# An antibody Fv against a bacterial glycolate utilization protein

The antibody covered a mixed surface of helices, strand and loops on a bacterial glycolate utilization protein. Its light chain lay against a patch of aromatic and polar side chains, while its heavy chain reached a charged loop and the alanine-rich final helix.

Target sequence: MITIDDARRVIAAGEARANEIGVPVNIAVLDAGAHLKAFSRMDGAVLGSIDLAMGKARTAVLFQTTSEAVWEYCKPGAPAHGLELSNGGLTPFAGGISLFARDGTVIGAVGVSGGAVPQDLEIAQAAAASVA

Starting design: VH: EVQLVQSGAEVKKPGESLKISCKGSGYSIYNYFIGWVRQMPGKGLEWMGIINPYNGYTRYSPSFQGQVTISADKSITTAYLQWSSLKASDTAMYYCARAPEYDRFGLDYWGQGTLVTVSS VL: DIVMTQTPLSSPVTLGQPASISCRSSQSLLHLGIMQYLSWLQQRPGQPPRLLIYKAMFRFSGVPDRFSGSGAGTDFTLKISRVEAEDVGVYYCMQGVSQTLTFGGGTKVEIK

All structures and changes in binding described here were computed, not measured. Residues are numbered sequentially along each chain rather than by an antibody scheme. Each trial was made on, and compared with, the best design so far, called the incumbent.

## Trial 1

Heavy-chain Y57->W + light-chain F58->L greatly diminished predicted binding. The tyrosine had rested against target R102 and D103, and the phenylalanine against target E72 and Y73. The variant could not be placed reliably. Either the larger ring or the lost ring may have spoiled the fit, and neither change was kept.

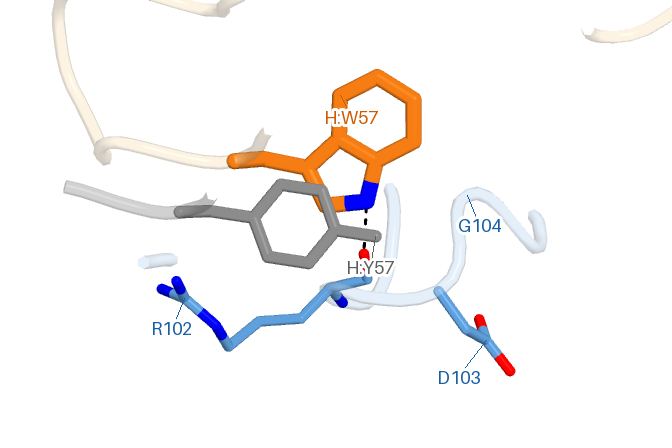
Heavy-chain Y57->W beside target R102, D103 and G104, with the old side chain gray, the new one orange and target residues blue. These views use one predicted model apiece and draw its polar contacts as dashes; the text follows the consensus of the predictions, so the two can differ.

## Trial 2

For heavy-chain N55->S + R104->K, predicted binding was lower. N55 had met target A132, while R104 had only grazed the target loop from R102 to G104. Both changes preserved polarity or charge, so side-chain shape may have mattered, but no dependable pose emerged to show how.

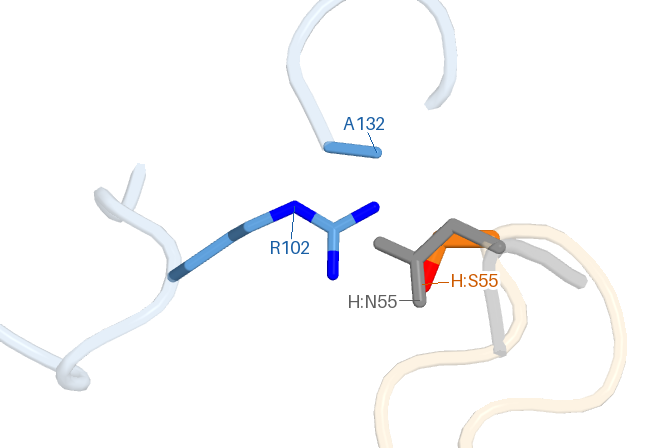
Heavy-chain N55->S near target R102 and A132.

## Trial 3

Against the incumbent, heavy-chain N55->P + light-chain K55->V sharply lowered predicted affinity. The asparagine had contacted target A132 and the lysine had brushed target Y73; the new pose was uncertain. Proline may have strained CDR-H2, or the light chain may have missed its positive charge.

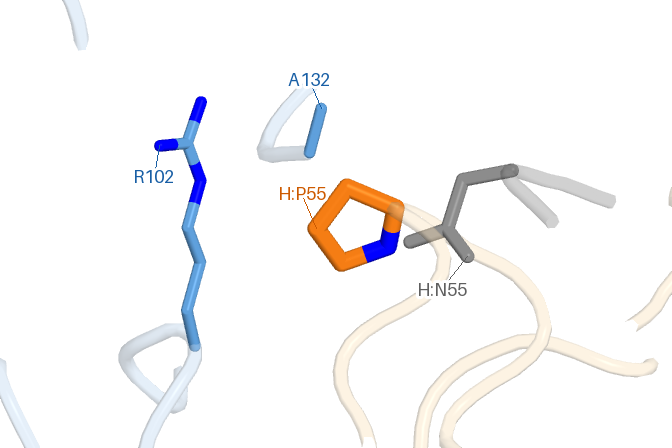
Heavy-chain N55->P near target R102 and A132.

## Trial 4

Heavy-chain Y57->D, examined alone, diminished predicted binding. The tyrosine had lain against target R102 and D103, and the variant had no reliable placement. Aspartate offers much less packing surface, and any attraction to the arginine may have been offset by the neighbouring acid.

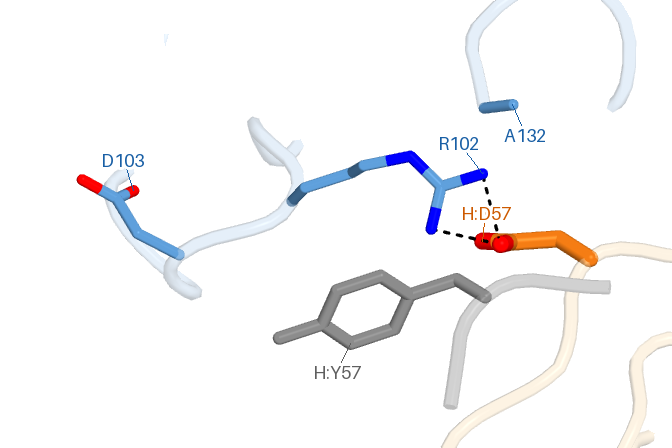
Heavy-chain Y57->D with target R102, D103 and A132.

## Trial 5

For heavy-chain Y102->W + light-chain K55->V, modelled binding was far lower. Y102 in CDR-H3 had fitted against target T65, T66 and F100, with the lysine at the edge of target Y73. The new contacts could not be resolved. Tryptophan may have been too bulky, although the lysine change, shared with trial 3, was also suspect.

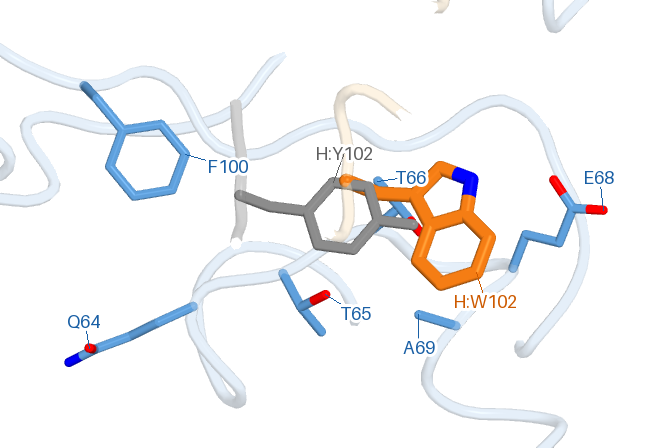
Heavy-chain Y102->W among target T65, T66, A69 and F100.

## Trial 6

Relative to the incumbent, heavy-chain N55->F + Y57->Q greatly lowered predicted affinity. These CDR-H2 residues had contacted target A132 and the R102–D103 pair, respectively. Adding a ring at one site evidently did not compensate for removing one at the other, though the pose was too uncertain to interpret. The starting design remained the incumbent.

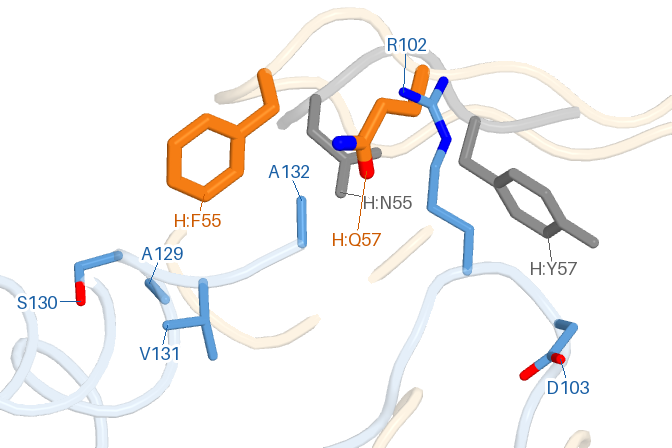
Heavy-chain N55->F + Y57->Q with target R102, D103, A129 and A132.

## Trial 7

Light-chain L32->A + M57->I enhanced predicted binding, and both changes were carried forward. In CDR-L1, leucine had touched target F63 and Q64, whereas alanine kept only F63. In CDR-L2, isoleucine took over methionine's contact with target P79.

The heavy chain also adjusted: Y30 and N31 gained packing against target Q125, and R104 replaced E101 against target F100, while N55 left target A132 and Y102 left target T65. A smaller side chain and a less flexible one may have let the Fv settle better, but their contributions were not separated.

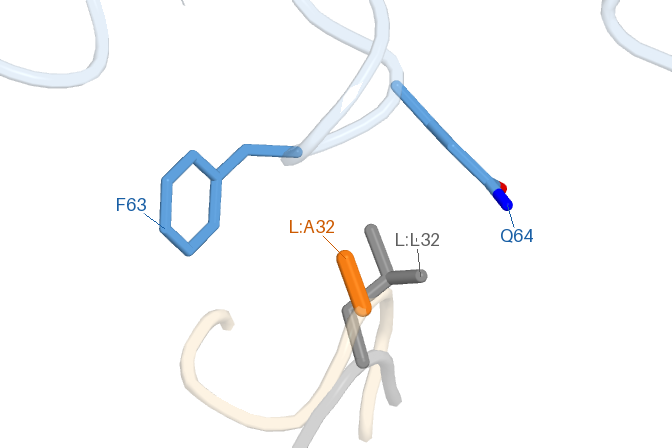
Light-chain L32->A beside target F63 and Q64.

## Trial 8

For heavy-chain R104->H + light-chain F58->Y, predicted binding was much lower. Arginine had leaned on target F100 and hydrogen-bonded to the target G104 backbone; phenylalanine had met target E72, Y73 and P79. Without a trustworthy pose, histidine's shorter reach and tyrosine's added hydroxyl were both plausible causes.

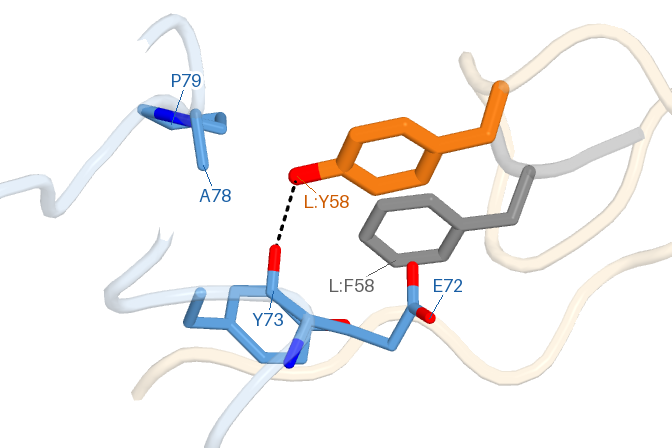
Light-chain F58->Y with target E72, Y73 and P79.

## Trial 9

Compared with the incumbent, heavy-chain R104->F + light-chain Y54->I steeply lowered computed affinity. The arginine had engaged target F100 and G104, and the framework tyrosine had both packed against and hydrogen-bonded to target E72. Neither new side chain could form hydrogen bonds, a possible explanation that the uncertain pose left unconfirmed.

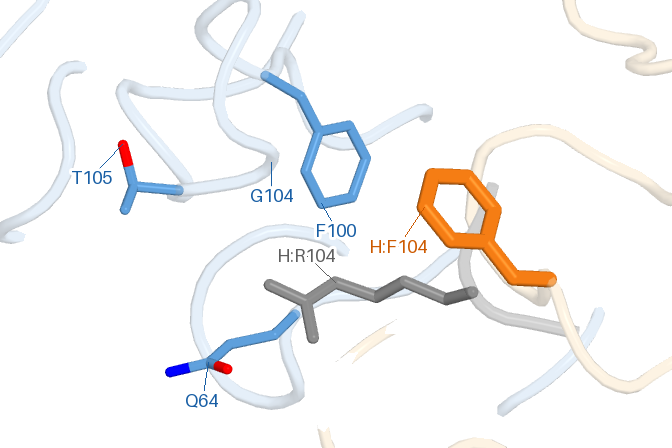
Heavy-chain R104->F near target F100 and G104.

## Trial 10

Heavy-chain Y30->A + light-chain G96->S enhanced modelled binding and gave a new incumbent. The CDR-H1 tyrosine had covered target Q125, A126 and A129, but alanine made no lasting contact. Neither did light-chain position 96, before or after. Heavy-chain Y57 and light-chain Q99 also lost hydrogen bonds to the target backbone at R102 and D103, respectively. The contacts therefore did not explain the gain.

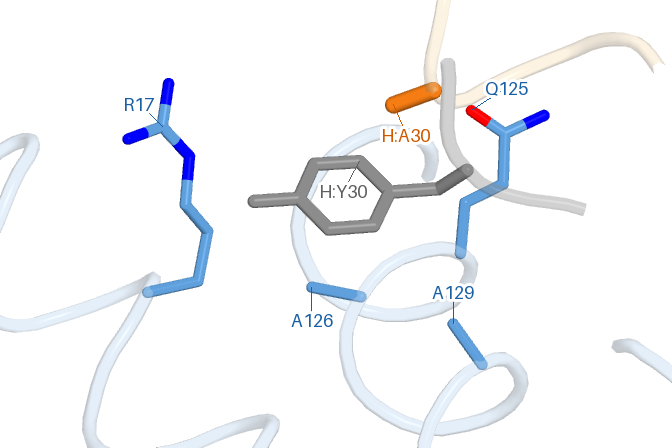
Heavy-chain Y30->A beside target Q125, A126 and A129.

## Trial 11

For heavy-chain A30->Y + light-chain A32->P, predicted binding was far lower. The restored tyrosine reached target Q125 and A129, and proline kept alanine's contact with target F63. The pose shifted, however: despite some new contacts, heavy-chain N31 lost its hold on target Q125, and heavy-chain Y102 left target I97. The bulky ring, proline's backbone constraint, or both may have displaced the Fv.

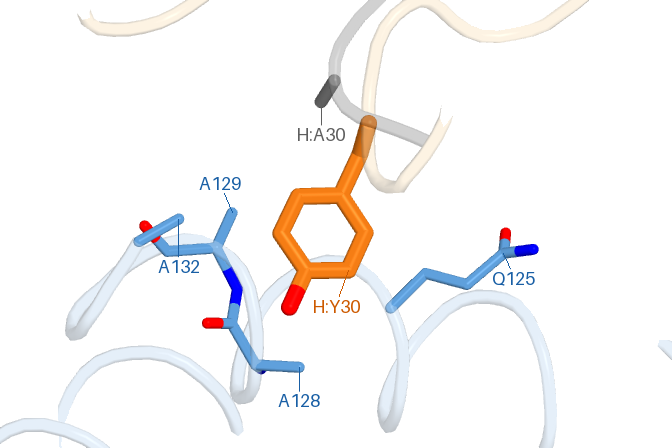
Heavy-chain A30->Y near target Q125, A128 and A129, with the old binder laid onto the new pose.

## Trial 12

Against the incumbent, heavy-chain N52->M lowered predicted affinity. The CDR-H2 asparagine had skimmed target A129, and methionine found no steady partner. Heavy-chain Y57 gained a hydrogen bond to the target R102 backbone and heavy-chain Y102 gained contact with target F100, so the loss had no clear explanation at the interface.

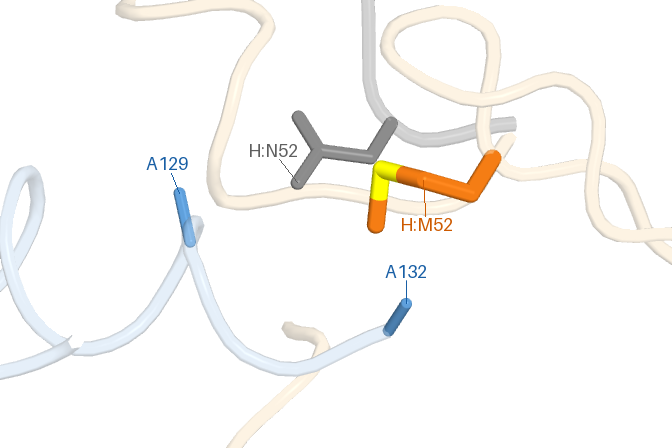
Heavy-chain N52->M near target A129 and A132.

## Trial 13

Heavy-chain R104->I + light-chain Y37->N severely diminished predicted binding. Arginine had hydrogen-bonded to the target G104 backbone, while tyrosine had lightly touched target T65. As with the earlier arginine replacements, no reliable pose resulted. This suggested a preference for arginine, although a second change accompanied each replacement.

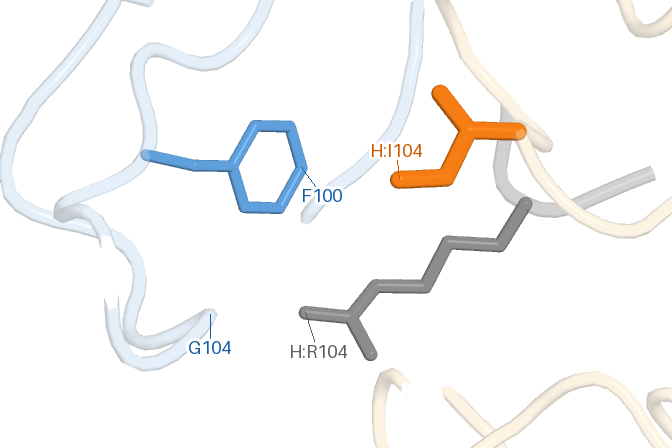
Heavy-chain R104->I near target F100 and G104, with the variant laid onto the earlier design's pose.

## Trial 14

For light-chain F58->E, computed binding was much lower. The ring had rested against target E72 and Y73, and the variant could not be positioned with confidence. Glutamate probably imposed two costs, removing aromatic packing and bringing a negative charge close to target E72.

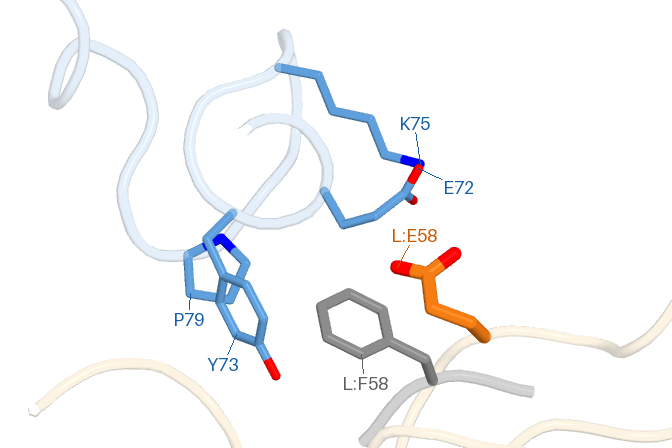
Light-chain F58->E with target E72, Y73, K75 and P79.

## Trial 15

With the incumbent as baseline, heavy-chain D103->L lowered predicted affinity. The CDR-H3 aspartate had hydrogen-bonded to target T65; leucine made no stable contact. Some contacts formed elsewhere, but heavy-chain N31 and light-chain H31 lost hydrogen bonds to target Q125 and the target Q64 backbone, respectively. The aspartate's bond may have helped align the wider interface.

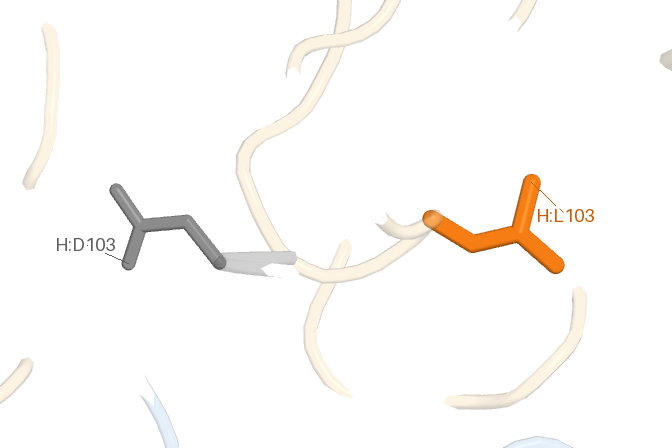
Heavy-chain D103->L, with the old binder laid onto the new pose.

## Trial 16

Heavy-chain N31->L left predicted binding essentially unaffected and was not adopted. Asparagine had both packed against and hydrogen-bonded to target Q125, whereas leucine kept only the packing. That bond apparently contributed little, or nonpolar contact made up for it.

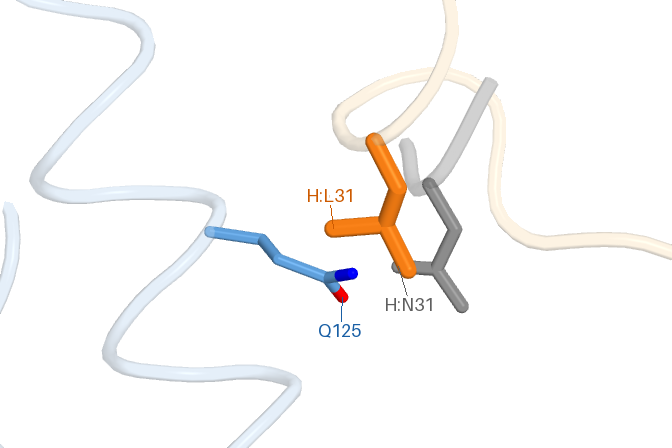
Heavy-chain N31->L beside target Q125.

## Trial 17

For heavy-chain E101->K, predicted binding was far higher, and the change was kept. The CDR-H3 glutamate had lacked a steady contact, and lysine only grazed target F100 and A132. Heavy-chain R104 also lost its hydrogen bond to target G104. These contacts did not account for so large a gain. The charge reversal may have suited the target's net negative charge, or its chain terminus at A132.

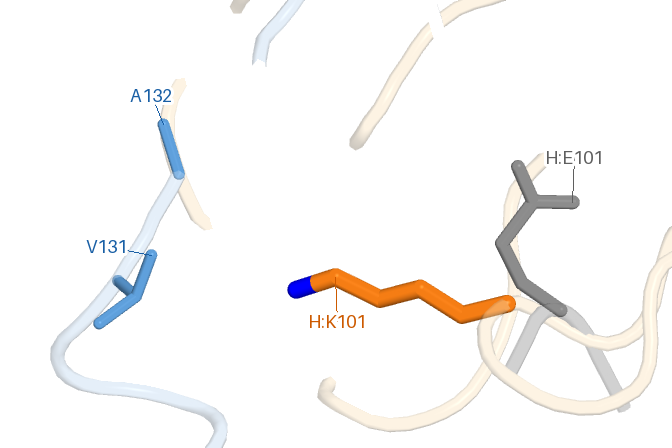
Heavy-chain E101->K near target V131 and A132.

## The resulting design

The best design came from trial 17, with predicted binding far above that of the start. It carried heavy-chain Y30->A + E101->K and light-chain L32->A + M57->I + G96->S.

Final design: VH: EVQLVQSGAEVKKPGESLKISCKGSGYSIANYFIGWVRQMPGKGLEWMGIINPYNGYTRYSPSFQGQVTISADKSITTAYLQWSSLKASDTAMYYCARAPKYDRFGLDYWGQGTLVTVSS VL: DIVMTQTPLSSPVTLGQPASISCRSSQSLLHAGIMQYLSWLQQRPGQPPRLLIYKAIFRFSGVPDRFSGSGAGTDFTLKISRVEAEDVGVYYCMQSVSQTLTFGGGTKVEIK

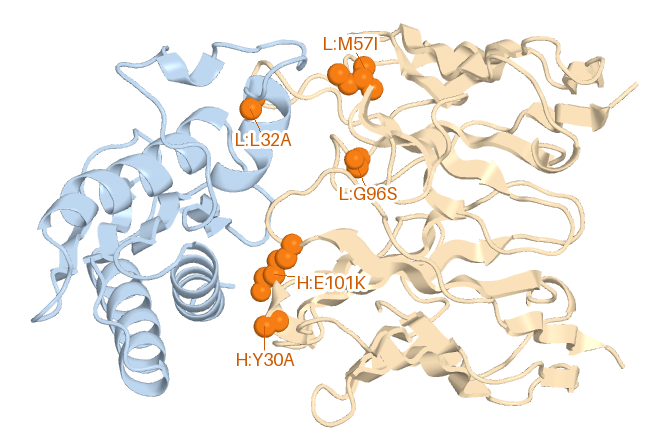
The whole final complex, with the target pale blue, the binder pale orange and side chains that differ from the start as orange spheres.

## What this target wants from a binder

On the light chain, the predictions favored nonpolar side chains: A32, I34 and M35 around target F63 and Y73, I57 on target P79, and phenylalanine at 58 against target E72 and Y73. In the confidently modelled final interface, target E72 also took a hydrogen bond from light-chain Y54 and formed a salt bridge with light-chain K55.

On the heavy chain, tyrosines supplied much of the packing: Y54 on target A129, Y57 on target R102, and Y102 on target I97 and A128. Single changes favored lysine over glutamate at 101, aspartate over leucine at 103, and asparagine over methionine at 52, while position 31 tolerated leucine. Support for heavy-chain R104 and A30, and for light-chain A32, I57 and S96, came only from paired changes.

The predictions argued against replacing the rings at heavy-chain 57 or light-chain 58 with acids, and against giving up the polar partner of target T65. Added bulk was no dependable route to better predicted binding.